Designing a minibinder against the putative N-acetyltransferase YjaB

Target, the putative N-acetyltransferase YjaB from Pseudomonadota: MNALIRLTREDDAPALPDIERSSGEAFRSVSELAWIADDDVQSVDAHLDFVRAGLSWVAVDDRDRPLGFLCAEIIDGALHIWQLAVLHDRQGLGLGRALIAAAVAHARERSLGEVTLTTFRELAWNERFYRKLGFETLAADALDARLLRTLAKEATCGLPAERRCAMRLTLNDAQPDGGNEQPVR

Starting binder: MERQLRELVRILRENPRKRKVFFEAFGIPESFFSKLEGGDISPFAKYEDEFLNVMRYIISQQEREERER

Here is the predicted structure of the unmutated complex.
Amino acid sequence: MNALIRLTREDDAPALPDIERSSGEAFRSVSELAWIADDDVQSVDAHLDFVRAGLSWVAVDDRDRPLGFLCAEIIDGALHIWQLAVLHDRQGLGLGRALIAAAVAHARERSLGEVTLTTFRELAWNERFYRKLGFETLAADALDARLLRTLAKEATCGLPAERRCAMRLTLNDAQPDGGNEQPVR
Amino acid sequence: MERQLRELVRILRENPRKRKVFFEAFGIPESFFSKLEGGDISPFAKYEDEFLNVMRYIISQQEREERER
């Protein structure tokens, strides 16, 4: 599949709630989380806020129709990914990875120190997916107040905190070919 | 709740960084830890649901870390 990643436009926003709804079908295979497949999704108005901030991306097909999206916020020098969703029948085709790559590229362009997110532990399309992209799961002593607050807020919305984790991709702008010599291979 | 509060206090007493981060998350001075040690959660009254969720999260993460030692 030759999907293009671009910034979301305002006229894309009406399509994004259905993408989130479709993406949530994956949770039907996990009995304690199956309710997510039928839960409310982010509104068009909420998506418009991300679009206007310049922190929303879509993966589109060859007719420029959205197949997936990522929305984010810049907080305390980090790009925090709030949602990543891909149509259920288009999952496993690299669209999620491409969306993440676009957000990471933006974070590097802005000289941010890290990309962060919260997700369900142990699920192949959640924590394990992000680990394959270089994210690390944060131990409790590495958690900052912002991420702890985020997890607490999510729990008030029915996302059980004990099944969640925070993850980080550190954006190391110091390059090894500079003045910091590495040991010889 | 009483058992969970005792466990939270133990974890925060033993880990100064977790204690600092915990109070920063609520915007409450760390000096209020002595109230938690006495079983008094009134400093968190406006944020009781969030307090309970953060407490459960910290306990759960501590249990995972202790199993993985």
């Amino acid at each position: 599949m030759n999907a293009l990643i671009r910034l979301t436009r305002e006229d894309d926003a009406p399509a994004l709630p259905d993408i989130e709804r479709s993406s949530g079908e994956a949770f039907r295979s996990v009995s304690e989380l199956a309710w997510i497949a039928d839960d409310d999704v982010q509104s068009v108005d909420a998506h418009l806020d991300f679009v206007r901030a310049g922190l929303s991306w879509v993966a589109v097909d060859d007719r420029d129709r959205p197949l997936g999206f990522l929305c984010a916020e810049i907080i305390d020098g980090a790009l925090h990914i709030w949602q990543l969703a891909v149509l259920h029948d288009r999952q496993g085709l690299g669209l999620g990875r491409a969306l993440i790559a676009a957000a990471v590229a933006h974070a590097r362009e802005r000289s941010l120190g890290e990309v962060t997110l919260t997700t369900f532990r142990e699920l192949a399309w959640n924590e394990r997916f992000y680990r394959k992209l270089g994210f690390e799961t944060l131990a409790a002593d590495a958690l900052d107040a912002r991420l702890l607050r985020t997890l607490a807020k999510e729990a008030t919305c029915g996302l059980p905190a004990e099944r969640r984790c925070a993850m980080r991709l550190t954006l190391n702008d110091a390059q090894p070919d500079g003045g910091n010599e590495q040991p010889v291979r | 709740m009483e058992r969970q509060l005792r466990e939270l206090v133990r974890i925060l007493r033993e880990n100064p960084r977790k204690r600092k981060v915990f109070f920063e998350a609520f915007g409450i001075p760390e000096s209020f830890f002595s109230k938690l040690e006495g079983g008094d959660i009134s400093p968190f009254a406006k944020y009781e649901d969030e307090f309970l969720n953060v407490m459960r999260y910290i306990i759960s993460q501590q249990e995972r870390e202790e199993r993985e030692r």

All structures and binding effects described here are predictions, which only experiments could confirm.

1. Q: What does R17→H + Y47→D do to the starting binder? A: Predicted binding is improved, and this variant becomes the baseline on which further substitutions are made. Binder R17 rests against target D141 and hydrogen-bonds to its backbone. H17 keeps that arrangement and also bonds to the backbone of target L143. At binder loop position 47, neither Y nor D makes a lasting contact. The added hydrogen bond may help anchor helix 2, but the effects of the two substitutions cannot be separated.

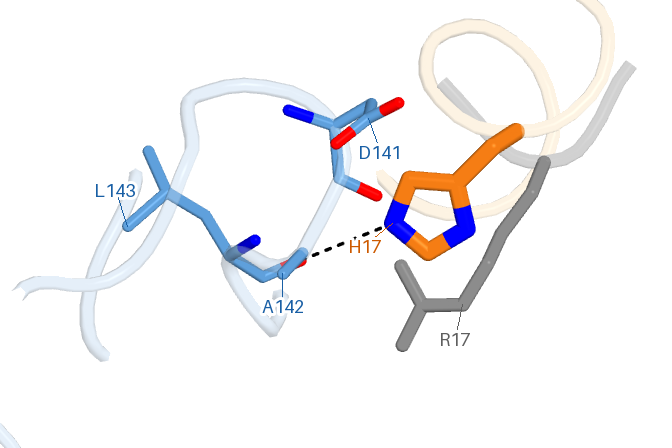
R17→H beside target D141, A142 and L143, with the old side chain in gray, the new one in orange and target residues in blue. The close-ups each come from a single predicted structure, whose polar contacts are dashed; some don't hold up in repeat predictions, and the text doesn't count them.

2. Q: How does E65→D, in binder helix 4, compare with the baseline? A: It is expected to reduce affinity and is not kept. E65 only grazes target A140 in this baseline, whereas D65 hydrogen-bonds to its backbone. However, binder H17 loses its bond to target L143, and binder V21 and A25 part from target L148 and R149. Although other contacts form, the shorter acid may reach its partner at the cost of shifting helix 2.

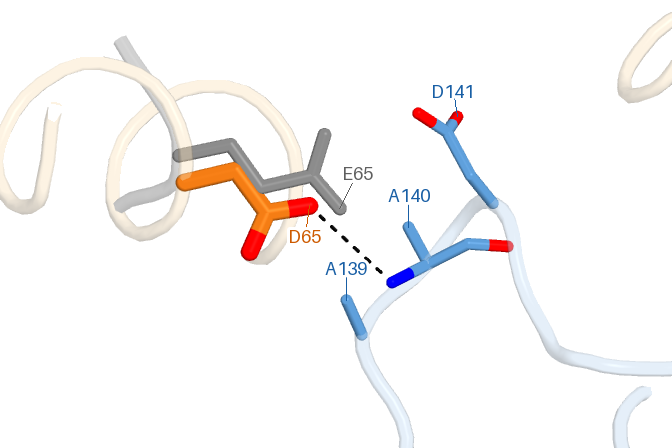
E65→D near target A139, A140 and D141, with the old binder superimposed on the new pose.

3. Q: What is the effect of K18→L in binder helix 2? A: The predicted effect is positive, and L18 joins the baseline. Lysine scarcely reaches target A140, while leucine sits against it, plausibly a better match for alanine's methyl group. Contacts also rearrange elsewhere: some packing is exchanged, and binder D47 forms a salt bridge with target R149.

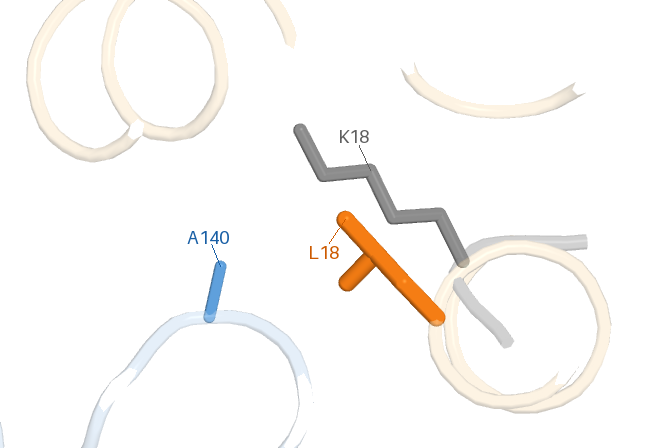
K18→L beside target A140.

4. Q: What happens with L52→V in binder helix 4? A: Predicted binding is essentially unchanged, so the baseline keeps L52. Neither side chain has a persistent contact with the target, which probably explains why a smaller hydrophobic residue makes little difference here.

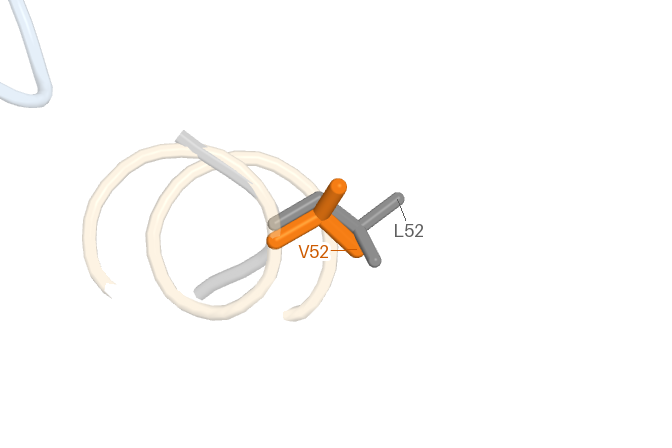
L52→V, with no target residue near enough to be drawn.

5. Q: How does N53→Q, on the same helix, fare? A: It is predicted to be tolerated without benefit, and N53 stays. Asparagine lies against target A152 and A155 and hydrogen-bonds to the A152 backbone. The longer glutamine retains only the A155 contact, suggesting that this hydrogen bond contributes little overall.

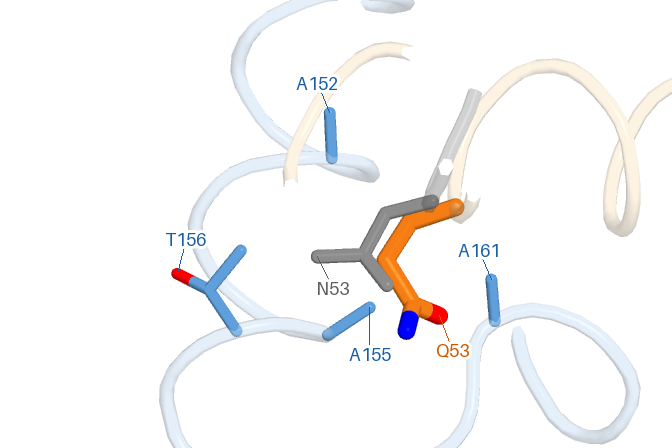
N53→Q with target A152, A155, T156 and A161.

6. Q: What follows from Q61→Y in binder helix 4? A: Predicted binding is sharply reduced, and the variant is dropped. Q61 touches target A140 and hydrogen-bonds to target R121 and the L138 backbone. Tyrosine gives up those bonds and lies over target A139 and A140, while binder E65 loses its hold on these same alanines. A likely inference is that the bulky ring crowds this target loop and displaces its neighbour.

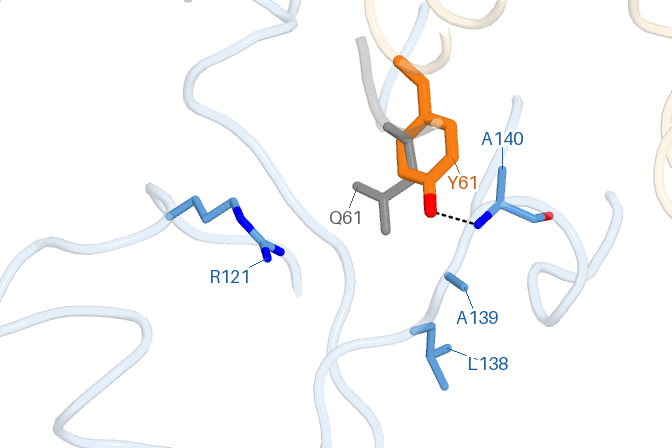
Q61→Y among target R121, L138, A139 and A140.

7. Q: What does the pair F26→Y + E65→K do? A: It is expected to reduce affinity, so neither substitution is retained. In binder helix 2, the faint contact of F26 with target R149 disappears with tyrosine. Binder E65 touches target A139 and bonds to the A140 backbone, but K65 merely brushes target D141, and binder L18 also leaves A140. A looser grip on this loop could explain the result, though either substitution may contribute.

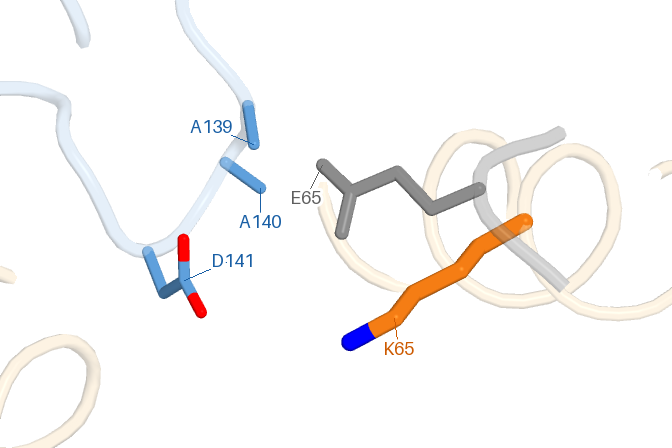
E65→K near target A139, A140 and D141.

8. Q: How does the design respond to R64→L in binder helix 4? A: The predicted effect is negative, and R64 remains. Arginine lies against target R121 despite their shared positive charge. Leucine keeps the contact and removes the apparent repulsion, so the local chemistry does not explain the outcome. The salt bridge from binder D47 to target R149 is lost, which may reflect a wider shift.

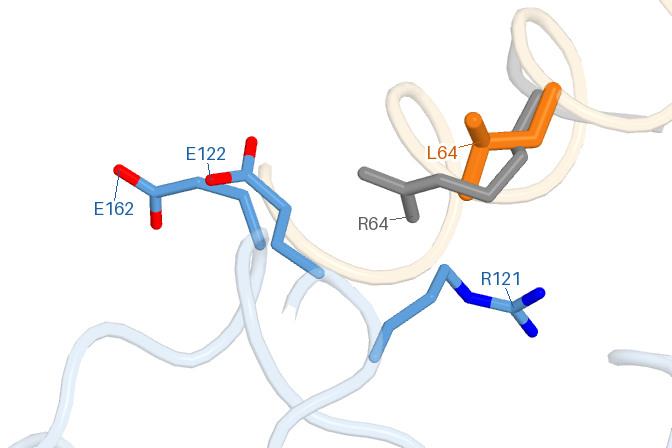
R64→L with target R121, E122 and E162.

9. Q: What is expected of Y57→K + E65→D, both in binder helix 4? A: The pair is predicted to be severely damaging and is discarded. Y57 normally occupies a hydrophobic patch formed by target L143, L148, L151 and A161, while E65 holds target A139 and A140. The variant cannot be placed reliably on the target, so its contacts are unknown. A charged lysine probably suits the patch poorly, but E65→D is also unfavorable by itself in variant 2.

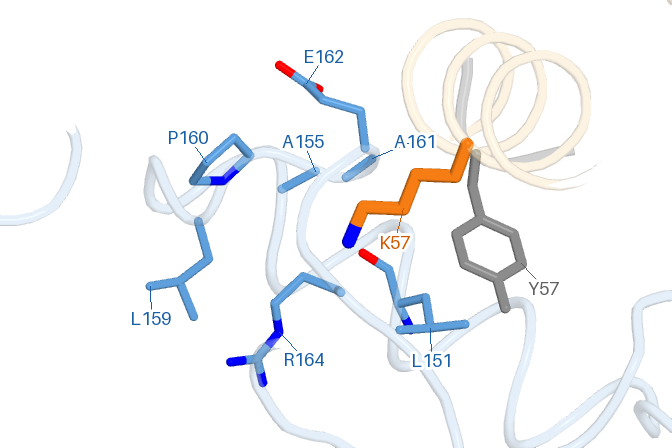
Y57→K, with the variant superimposed on the earlier design's pose, near target residues including L151, A155, A161 and E162.

10. Q: What does F26→Y do alone? A: Predicted binding is reduced, and the baseline keeps F26. Both rings only skim target R149, and binder N53 even gains a hydrogen bond to target T156, so the contacts offer no clear cause. The result does show that the decline in variant 7 cannot simply be assigned to E65→K.

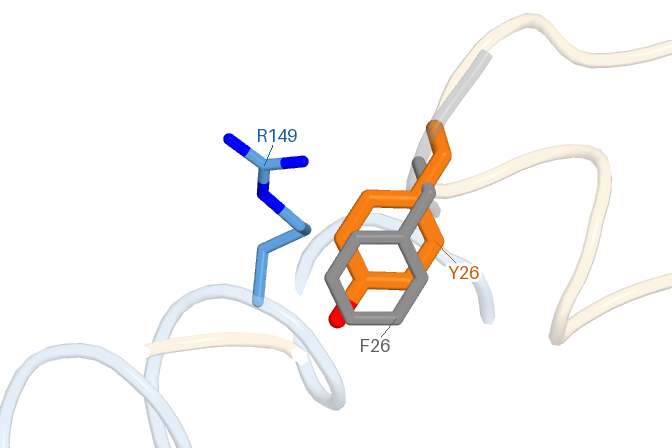
F26→Y beside target R149.

11. Q: How does D49→F, in binder helix 4, compare with the baseline? A: Its predicted effect is about neutral, and it is not adopted. Aspartate hardly meets target T156, whereas phenylalanine settles against it. This position seems to lie at the rim of the interface, where extra contact with a small polar residue earns little.

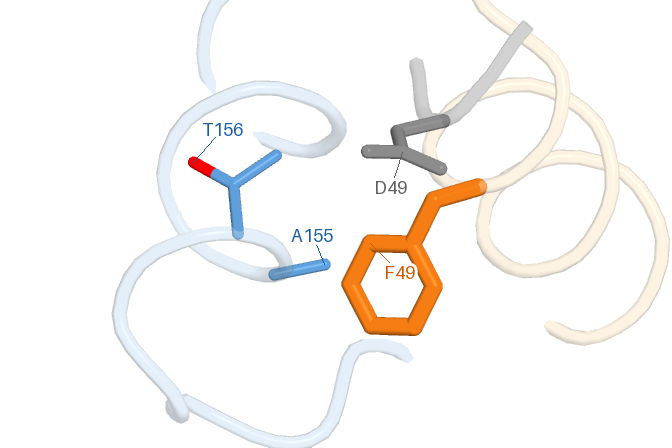
D49→F near target A155 and T156.

12. Q: What comes of N53→H + Y57→S? A: The combination is expected to reduce affinity greatly, and the baseline stands. Binder H53 touches target A155 but loses asparagine's contact and hydrogen bond with target A152. Binder S57 loses target L143 and L148 and only just reaches L151 and A161. Because a similar loss at position 53 is tolerated in variant 5, removing the aromatic ring from the hydrophobic patch is the likelier cause, although it is not tested alone.

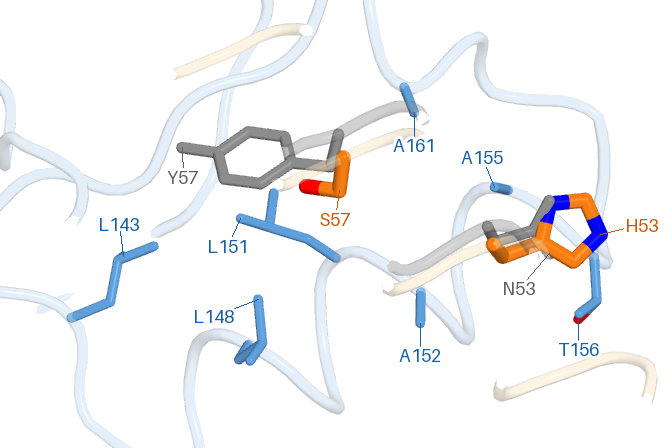
N53→H + Y57→S with target L143, L148, L151, A152, A155, T156 and A161.

13. Q: What is the effect of E50→Y in binder helix 4? A: Predicted binding stays about the same, so E50 is kept. Glutamate forms a salt bridge with target R149 and touches target A152. Tyrosine lies against both residues, and the bridge from binder D47 to R149 also disappears. The ring's packing may roughly compensate for the lost charge pairing.

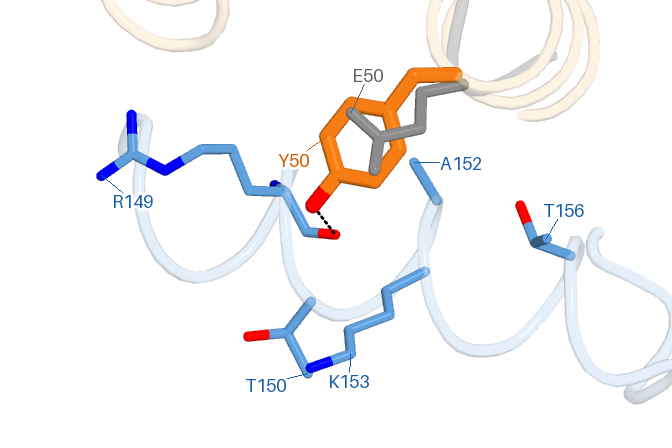
E50→Y among target R149, T150, A152, K153 and T156.

14. Q: How does S60→R + E65→F, in binder helix 4, fare? A: The predicted effect is strongly negative, and neither substitution goes forward. In the baseline, S60 meets target E162, and E65 touches target A139 and bonds to the A140 backbone. No dependable bound structure emerges for the variant. A phenylalanine side chain cannot form that hydrogen bond, and arginine may be too large for serine's place despite the nearby acid, but both explanations are conjecture.

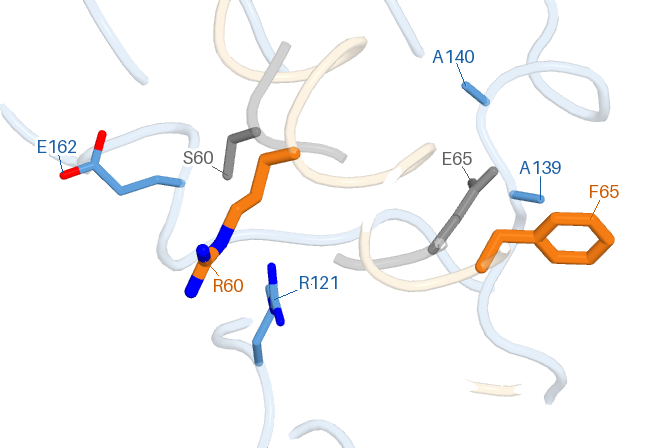
S60→R + E65→F with target R121, A139, A140 and E162.

15. Q: What happens with L18→F + Q61→T? A: The pair is predicted to be damaging and is set aside. Binder L18 contacts target A140, whereas F18 meets target L148 instead. Binder T61 still touches A140 but lacks glutamine's hydrogen bonds to target R121 and the L138 backbone. Both changes take something from the region around A140, and either could account for the decline.

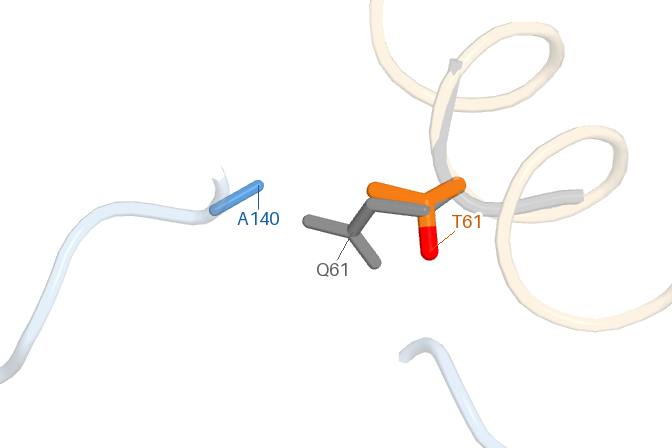
Q61→T beside target A140, with the old binder superimposed on the new pose.

16. Q: What does V21→L + D47→L do? A: Predicted binding is greatly reduced, leaving the baseline as it is. In binder helix 2, V21 contacts target D144 and A145, and leucine extends this to target L143 and L148. In the binder loop, L47 loses the salt bridge to target R149 and finds no stable replacement. Binder E65 also slips off target A139. Crowding at position 21, the lost charge or both may outweigh the added packing.

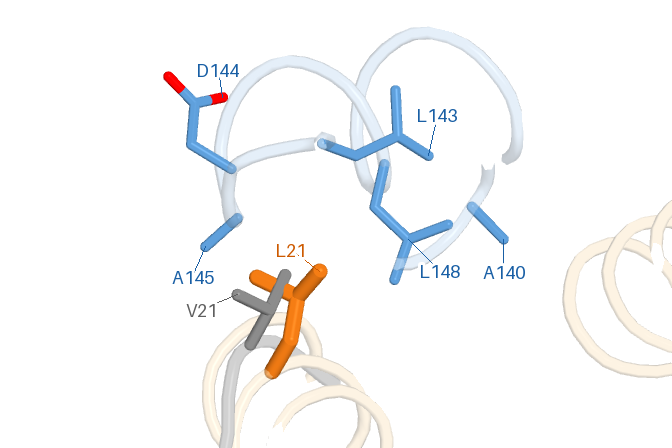
V21→L with target A140, L143, D144, A145 and L148.

17. Q: How does the design respond to V54→A in binder helix 4? A: The substitution is expected to enhance affinity greatly, and A54 enters the baseline. Valine contacts target L148 and A152, while alanine keeps only L148, and binder F26 now rests against target R149. The contacts alone do not explain so large a gain. One possibility is that the branched valine props the surfaces apart and a single methyl group lets the helices sit closer.

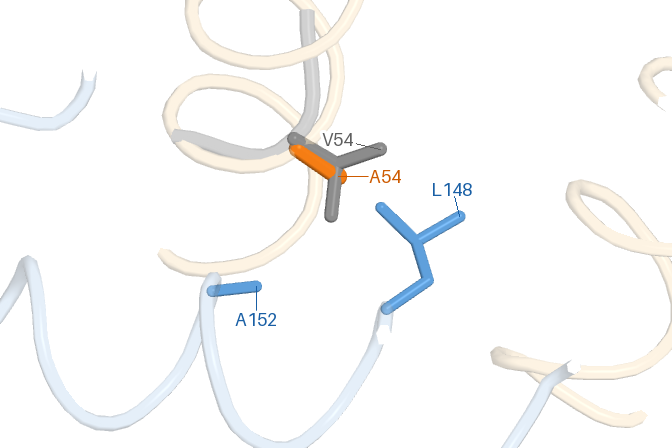
V54→A beside target L148 and A152.

18. Q: What follows from N53→M + Q61→L? A: The pair is predicted to be advantageous, and both substitutions are kept. Binder M53 gives up the hydrogen bond to the target A152 backbone but stretches across A152, A155 and, newly, T156. Binder L61 loses the bond to target R121 while staying against A140. In helix 2, binder H17 regains its bond to the target L143 backbone, and binder V21 again meets target L148. Nonpolar packing appears to repay the lost polar contacts, though neither substitution can be credited alone.

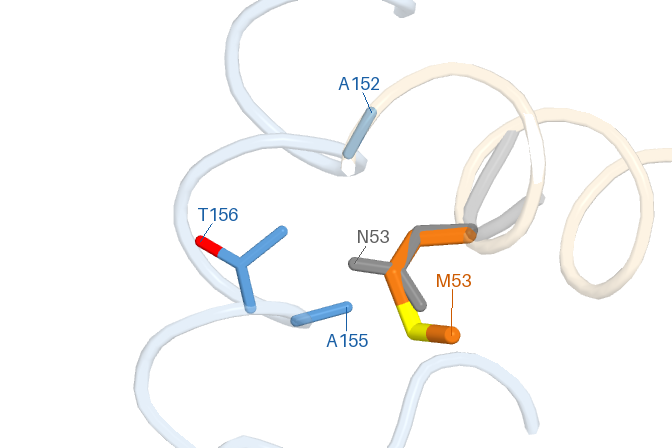
N53→M with target A152, A155 and T156.

The best design overall is variant 18, which carries R17→H + K18→L + Y47→D + N53→M + V54→A + Q61→L. Its predicted binding is greatly improved over the start, and its interface is modelled with confidence.

Final binder: MERQLRELVRILRENPHLRKVFFEAFGIPESFFSKLEGGDISPFAKDEDEFLMAMRYIISLQEREERER

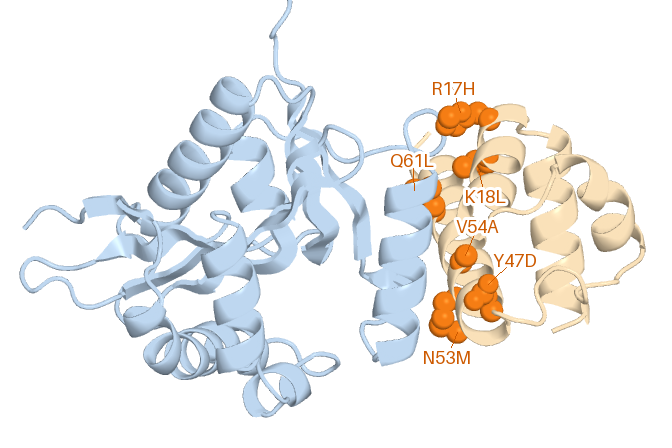
The whole final complex, with the target in pale blue, the binder in pale orange and side chains that differ from the start as orange spheres.

What does YjaB want from a binder? The predictions favor closely fitted nonpolar side chains against the target helix that carries L148, L151 and A152. Binder position 54 does much better as alanine than as valine, the clearest gain from a single substitution. Binder V21, F22, A25 and I58 join it around target L148. Position 57 appears to need a large ring such as tyrosine to cover target L151 and A161, although the evidence comes from paired substitutions. Position 53 accommodates a flexible methionine.

Along the target loop from A139 to L143, the predictions favor leucine at binder position 18 and, in combination with M53, at position 61, both against target A140. Hydrogen bonds to the loop's backbone come from binder H17 and E65, and every variant that replaces E65 has reduced predicted binding. Charge pairs complete the modelled interface, with binder D47 and E50 facing target R149 and binder R56 facing target E162, although tyrosine is tolerated at position 50.

On the binder, the predictions argue against tyrosine at 26 or 61, leucine at 64 and aspartate at 65. They also disfavor the pairs that put a small or charged residue at 57 or enlarge L18, V21 or S60. The changes tried at 49 and 52 offer nothing. Across these variants, a side chain that fits the available space seems to matter more to predicted affinity than one that simply adds contact.